# Tuning a nanobody against a DUF86 protein

The target was a DUF86 domain-containing protein from Coriobacteriia, and the binder was a 124-residue nanobody. All structures and binding changes here were computed, and none was confirmed by measurement.

Target sequence: MNEKEADAIAQIAMYCEKIKRAQEKFFPTKDLFNEEALYRDGCAFYVQQIGEHVNDLSEGFIAAHAEIPWHQIRGFRNVIAHAYGNVDAEILWETITEDIPRLAEFCIHLQDERL

Starting design: QVQLQESGGGLEQAGDSLRLSCAASGLTFSINSMGWFRQAPGKEREFVAYIRRIFPDTYYTNSVKGRFTISRDNAKNTVYLQMNSLKPEDTAVYYCARIRNVGGIDSAENYDYWGQGTQVTVSS

Structure prediction before any mutation:
Amino acid sequence: MNEKEADAIAQIAMYCEKIKRAQEKFFPTKDLFNEEALYRDGCAFYVQQIGEHVNDLSEGFIAAHAEIPWHQIRGFRNVIAHAYGNVDAEILWETITEDIPRLAEFCIHLQDERL
Amino acid sequence: QVQLQESGGGLEQAGDSLRLSCAASGLTFSINSMGWFRQAPGKEREFVAYIRRIFPDTYYTNSVKGRFTISRDNAKNTVYLQMNSLKPEDTAVYYCARIRNVGGIDSAENYDYWGQGTQVTVSS
């Protein structure tokens, strides 16, 4: 893994951690997520940034780690540009509760191997 | 609005295979995590299978495990149900649906958009 890819993984891991901290701070329920704009919009920004940093991963890296659906995760960069009310909030909630923890675990594992 | 359209149903014999499709359309629809349900005459809708959007984990009711396979093609906004080793007990109208509340994938009340259904009939 080259330095550009290591930096991208570190950025992805950092934004996953920010989502985790937001979940911990807001004592996460779906109702609170729908009511609190700072919580929702902050998480939307973090998810978008995760998607942007996938662009710094090489095709070789993506092929070597195909257990992660990198092409779908790259789509996160468009989450705000395509937001439409409740539908986008549902997608975002599913993403931060069901997908982000698995991505975080992968990134942490990969960083630990580098140590 | 999101519209879901099932297709591929028909009359089959026990032991046959059939593939159902669920095509999604709409102005802004991107295919979400999706479920298949079925409803036999005089019974309530029952959960069959579920597939997640990003990490495409799959889940099945016990009676179809090993026989049915759910899959998706995101480029076509389509979810499939491959049904192998069909049994007369599989006779039902099959519905696809979009999840609204991911905390209860096996409960029909947690889905907000439903197709009109496709009939599958399996004779002995």

Numbering runs sequentially along each chain, without an antibody scheme. The starting design sat on a largely helical surface. In CDR2, Ile54 lay against the target's Gln72, Phe76 and Asp99, and Phe55 against its Ile68, Pro69, Asp99 and Arg102. The binder's Arg52 formed salt bridges with target Glu94 and Asp99, and its Asp57 with target Arg102. CDR1 reached target Ile91 and Glu94, while CDR3 met Lys30 and Glu94.

Swaps always refer to the binder. Each design was built on the current lead and compared with it.

## 1. I54Y + F55K + D57W

When I54Y + F55K + D57W was modeled, the complex was strongly destabilized. No reliable pose emerged. The swaps enlarged Ile54, put a positive charge where Phe55 had met target Arg102, and removed Asp57's salt bridge to that arginine. Any of these could have been responsible.

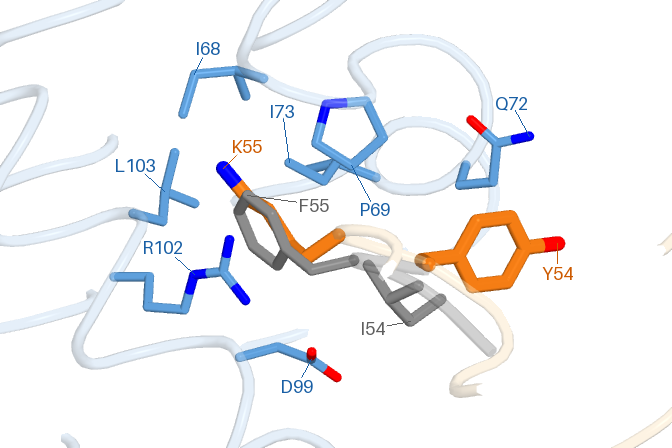
I54Y and F55K overlaid on the earlier pose near target Pro69, Gln72 and Arg102, with old side chains gray, new ones orange and target residues blue. Throughout, dashed lines are the polar contacts of just the one model drawn; some don't hold up in repeat predictions, and the text doesn't count them.

## 2. F29Y + N32G + Y50H

Checked in silico, F29Y + N32G + Y50H looked like an upgrade and became the current lead. Phe29 had made no lasting contact, but Tyr29 hydrogen-bonded to the target's Gly75 backbone and rested against Asn78, Val79 and Ile91. Gly32 only grazed target Ile91, and His50 lost a faint touch on Glu94. Elsewhere, binder Arg53 gained a hydrogen bond to target Thr95, and binder Arg98 a salt bridge to Asp88. No swap could be credited alone.

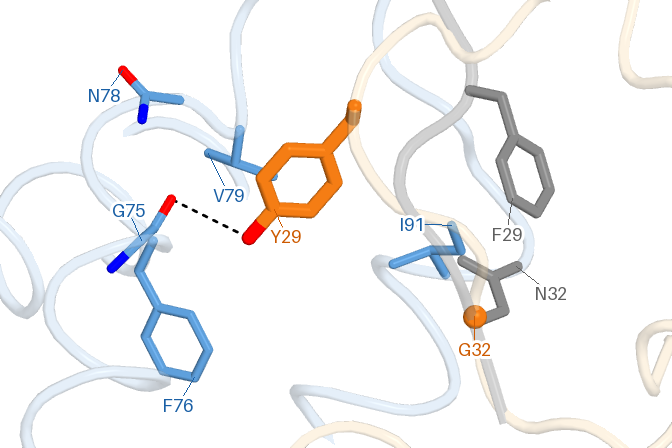
F29Y and N32G beside target Gly75, Val79 and Ile91, with the old binder overlaid on the new pose.

## 3. T28R + I54E

The predicted effect of T28R + I54E on affinity was severely detrimental. The design could not be placed with confidence. Thr28 had only brushed target Asp88, so the likelier cause was putting an acid at position 54, beside the target's hydrophobic Phe76 and acidic Asp99.

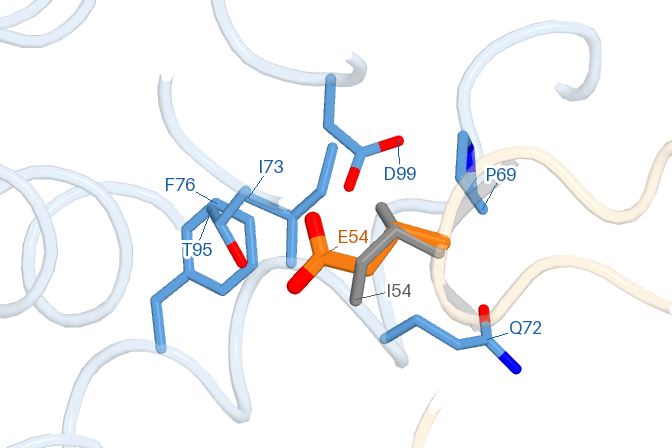
I54E overlaid on the earlier pose among target Gln72, Phe76 and Asp99.

## 4. Y29R + I54V

Modeling Y29R + I54V left the complex about as stable as before, and the current lead stayed. Arg29 kept none of the tyrosine's contacts. The smaller Val54 still met target Phe76 and Asp99 but lost Gln72. These losses did not explain the even result, which suggested Tyr29 was not indispensable.

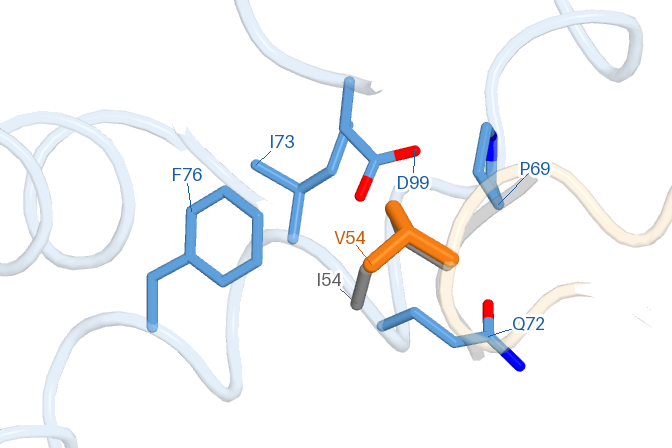
I54V beside target Gln72, Phe76 and Asp99.

## 5. P56G + R100K + V102P

In silico, P56G + R100K + V102P looked like an improvement and became the current lead. Pro102 added target Trp93 to valine's contacts with Glu94 and Glu98, plausibly because its compact ring suited that surface. Lys100 kept the backbone hydrogen bond to target Lys30 without arginine's close approach of like charges. Position 56 stayed out of contact.

Binder Arg98 gained a salt bridge to target Glu90, though binder Asp112 now sat near that same acid. Binder Arg52 lost both its bridge to target Asp99 and its unfavorable closeness to Arg102.

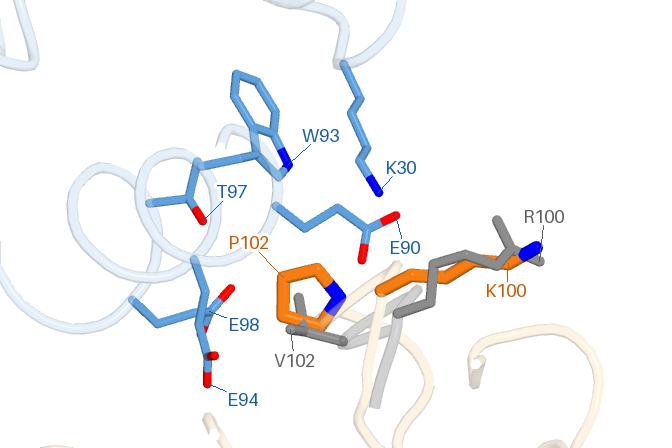
V102P and R100K near target Lys30, Glu90, Trp93 and Glu94.

## 6. R53V + P102Y

R53V + P102Y was expected to cut affinity sharply. Val53 lost arginine's contacts with target Ile91 and Thr95. Tyr102 hydrogen-bonded to target Glu94 but left Trp93. The pose shifted, restoring binder Arg52's bridge to target Asp99 but breaking binder Arg98's to Glu90. The new bonds apparently could not offset the losses.

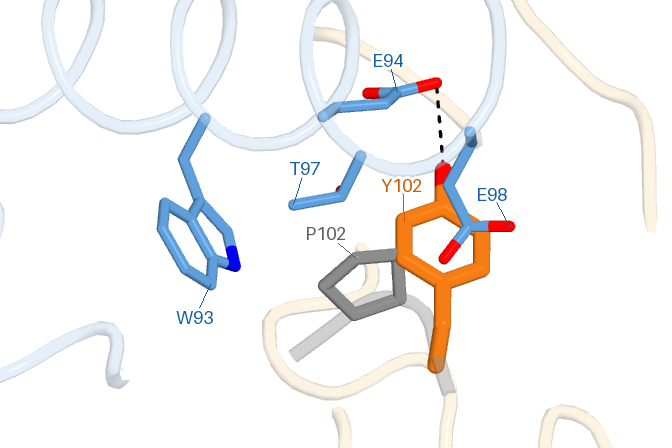
P102Y beside target Trp93, Glu94 and Glu98.

## 7. Y29D + S33L

With Y29D + S33L, the modeled complex was greatly destabilized. Asp29 retained only the contact with target Ile91. Leu33 traded serine's hydrogen bond to Glu94 for a greasy side chain against the target's Glu90 and Glu94. Binder Arg98 also lost target Asp88 and Ile91. Since design 4 had tolerated losing Tyr29, the new acid or the leucine seemed the likelier problem.

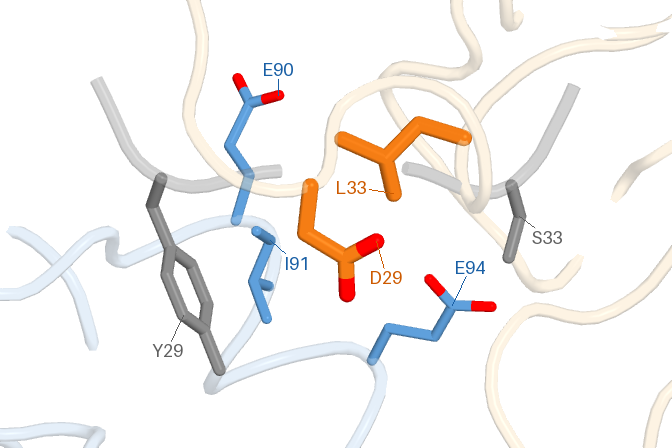
Y29D and S33L near target Glu90, Ile91 and Glu94, with the old binder overlaid on the new pose.

## 8. S30L + F55E

Checked computationally, S30L + F55E looked like a major downgrade. No dependable pose was found. Ser30 had hardly reached target Ile91, whereas Phe55 had covered Ile68 and Pro69. Glutamate would bring charge to that nonpolar patch, close to target Asp99.

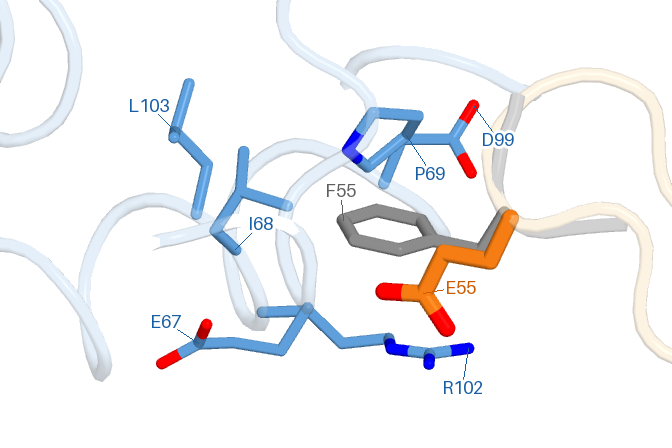
F55E overlaid on the earlier pose near target Ile68, Pro69, Asp99 and Arg102.

## 9. Y29R + S33I + F55Y

The predicted effect of Y29R + S33I + F55Y was a steep loss of affinity. The pose became uncertain. Arg29 had been tolerated earlier, which pointed toward the other swaps. Ile33 could not reproduce serine's hydrogen bond to target Glu94, and Tyr55's added hydroxyl may have fit poorly.

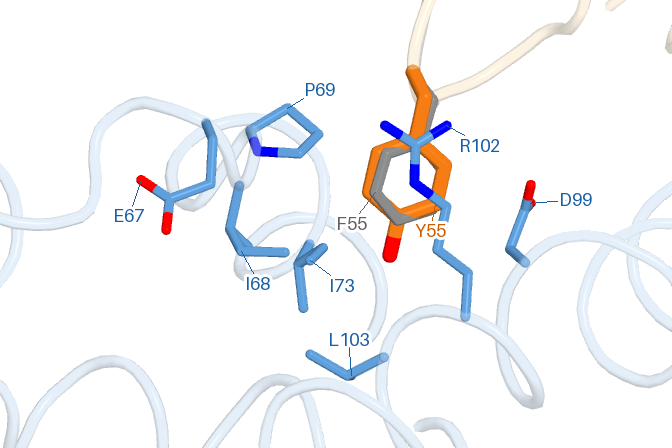
F55Y near target Ile68, Pro69, Asp99 and Arg102.

## 10. N110S + D112A

When N110S + D112A was modeled, the complex was stabilized, and this design became the current lead. Neither new residue made a steady contact, nor had Asn110. Asp112, however, had sat near target Glu90, so relief of charge repulsion was the most plausible explanation.

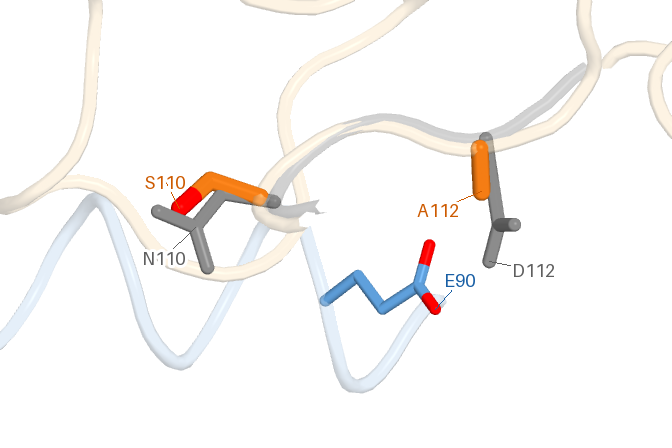
D112A and N110S with target Glu90.

## 11. F55L + P102A + G103F

In silico, F55L + P102A + G103F looked far weaker. It gave no trustworthy pose. Leu55 stayed hydrophobic but lacked the flat ring, Ala102 offered target Trp93 less surface, and Phe103 added bulk where glycine had skimmed target Glu98. Their effects could not be separated.

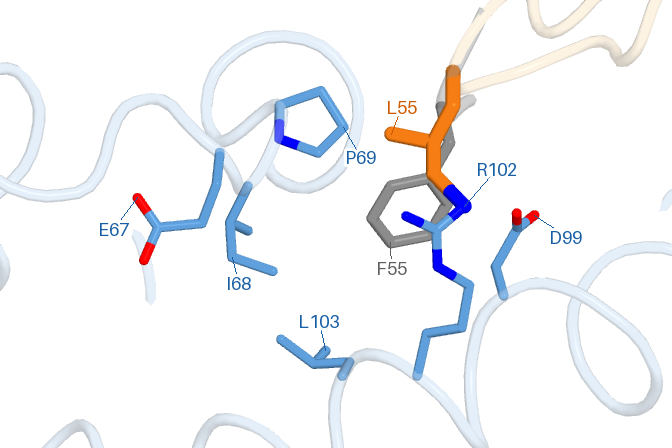
F55L near target Ile68, Pro69, Asp99 and Arg102.

## 12. Y29I + F55Q

The expected effect of Y29I + F55Q on affinity was strongly detrimental. Its placement was unresolved. Ile29 had no hydroxyl to offer the target's Gly75 backbone, and Gln55 replaced the ring over Ile68 and Pro69 with a polar amide. Repeated losses in designs lacking Phe55 made that swap the main suspect.

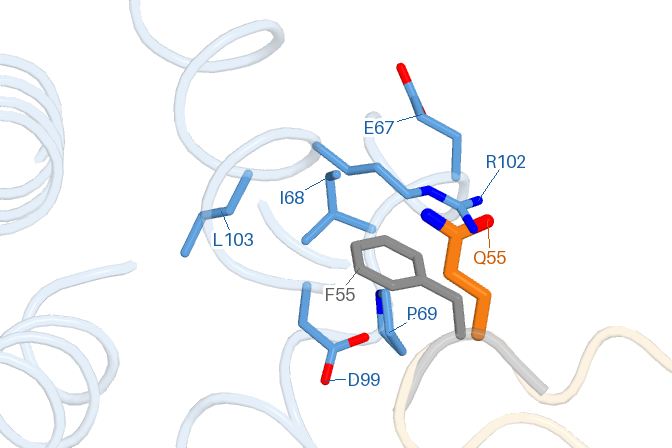
F55Q overlaid on the earlier pose near target Ile68, Pro69 and Arg102.

## 13. K100R + P102H + Y113K

Modeling K100R + P102H + Y113K destabilized the complex. Arg100 kept the backbone bond to target Lys30 but left Glu90, and His102 lost all of proline's contacts. Lys113 gave up tyrosine's hydrogen bond to target Glu90, and binder Arg98's bridge to it also broke. CDR3 had apparently loosened its hold.

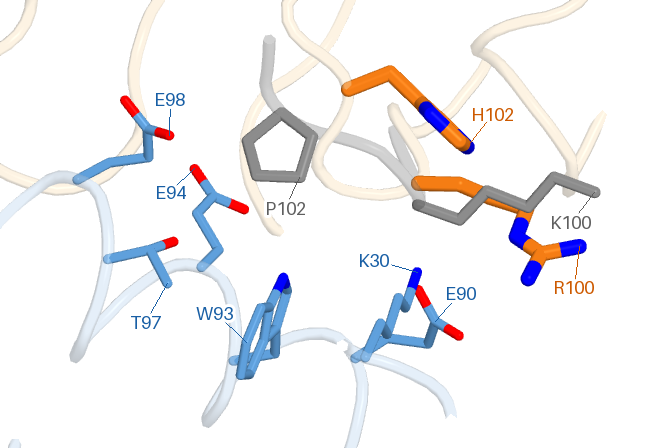
P102H and K100R near target Lys30, Glu90 and Trp93.

## 14. K100Y + N101W

Checked in silico, K100Y + N101W looked like a large step down. Tyr100 preserved lysine's contacts, and both new rings lay against target Lys30, but Asn101's hydrogen bond to it was gone. Losing that bond and a positive charge near target Glu90 may have contributed, though the contacts hardly explained so large a drop.

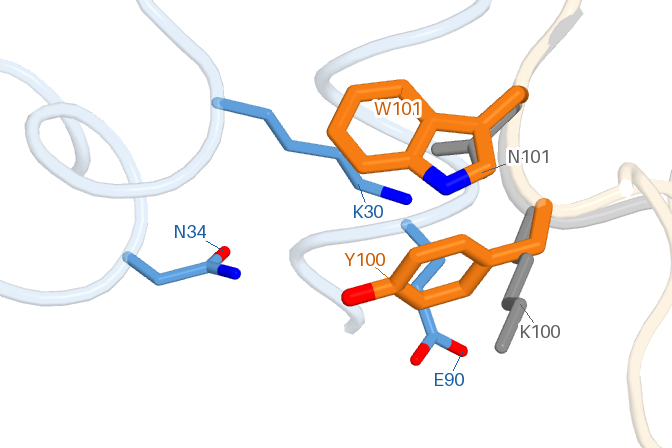
K100Y and N101W near target Lys30, Asn34 and Glu90.

## 15. H50Y + R52K + I54L

The predicted effect of H50Y + R52K + I54L on affinity was detrimental. Leu54 added contacts with target Pro69 and Ile73, Tyr50 grazed Glu94, and binder Arg53 gained a bridge to Asp99. However, Lys52 paired only with target Glu98, whereas arginine's broader charged group had also engaged Glu94. That loss may have outweighed the gains.

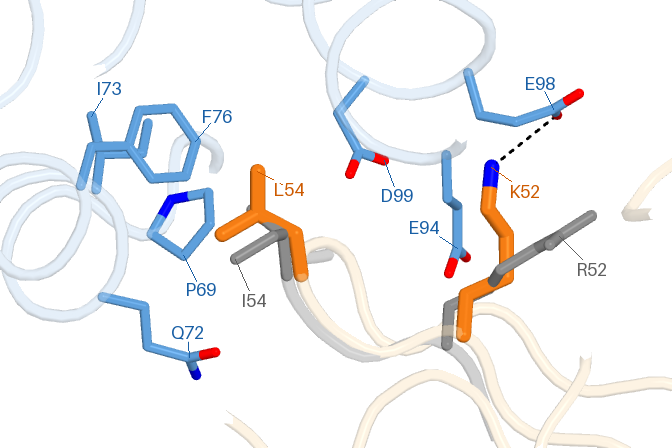
I54L and R52K near target Ile73, Phe76, Glu94 and Glu98.

## 16. Y29F + R98K + P102D

When Y29F + R98K + P102D was modeled, the complex was heavily destabilized. Phe29 kept target Val79 and Ile91 but lost Gly75 and Asn78. Lys98 formed neither of arginine's salt bridges to target Asp88 and Glu90. Asp102 hydrogen-bonded to target Trp93 but sat near the like-charged Glu98. Given design 4, the two CDR3 swaps seemed the likelier causes.

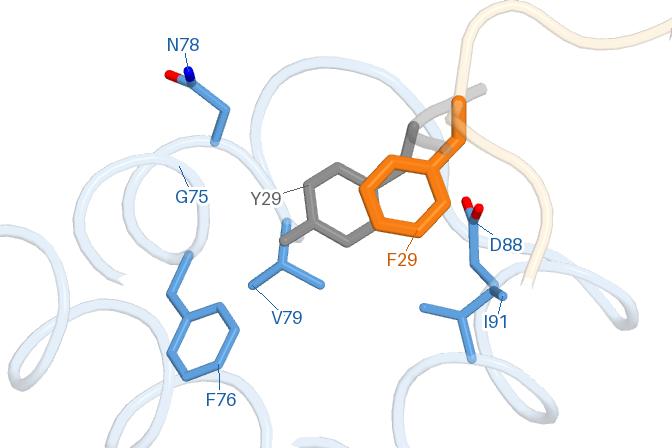
Y29F beside target Gly75, Asn78, Val79 and Ile91.

## The best design and what the target wants

Design 10 was the best overall, carrying F29Y + N32G + Y50H + P56G + R100K + V102P + N110S + D112A. It was predicted to bind far better than the start, with a confidently modeled interface.

Final design: QVQLQESGGGLEQAGDSLRLSCAASGLTYSIGSMGWFRQAPGKEREFVAHIRRIFGDTYYTNSVKGRFTISRDNAKNTVYLQMNSLKPEDTAVYYCARIKNPGGIDSAESYAYWGQGTQVTVSS

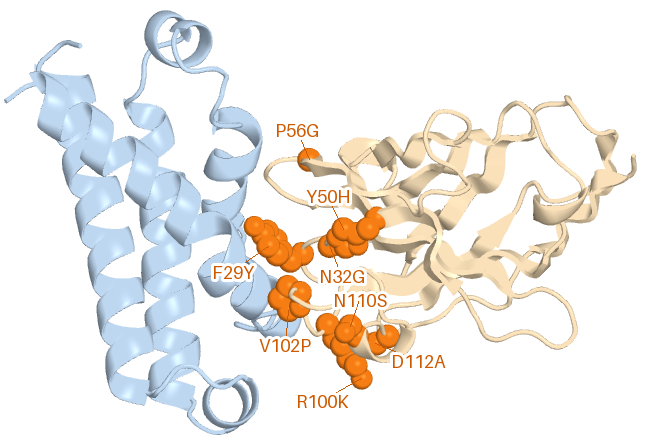
The whole final complex, with the target pale blue, the binder pale orange and side chains that differ from the start as orange spheres.

Because swaps always came in groups, preferences at single positions remain inferences. In CDR2, the predictions favor Phe55 over the target's Ile68 and Pro69, since every design replacing it lost a reliable pose. Beside it, they favor an aliphatic residue such as Ile54 against target Phe76, and Asp57 paired with target Arg102.

Along the target's acidic stretch, they favor binder Arg52 for Glu94 and Glu98, binder Arg98 for Asp88 and Glu90, and binder Arg53 for Ile91 and Thr95. Compact Pro102 suits target Trp93, while Lys100 and Asn101 hold target Lys30. The hydroxyls of binder Ser33 and Tyr113 serve target Glu94 and Glu90, respectively. Tyr29 fits well at target Gly75 but appears replaceable.

The predictions argue against acids at binder positions 54, 102 and 112, all near target acids. They also disfavor bulky hydrophobic residues at 33, large rings at 100 to 103, and lysine in place of the arginines that each bridge two acids.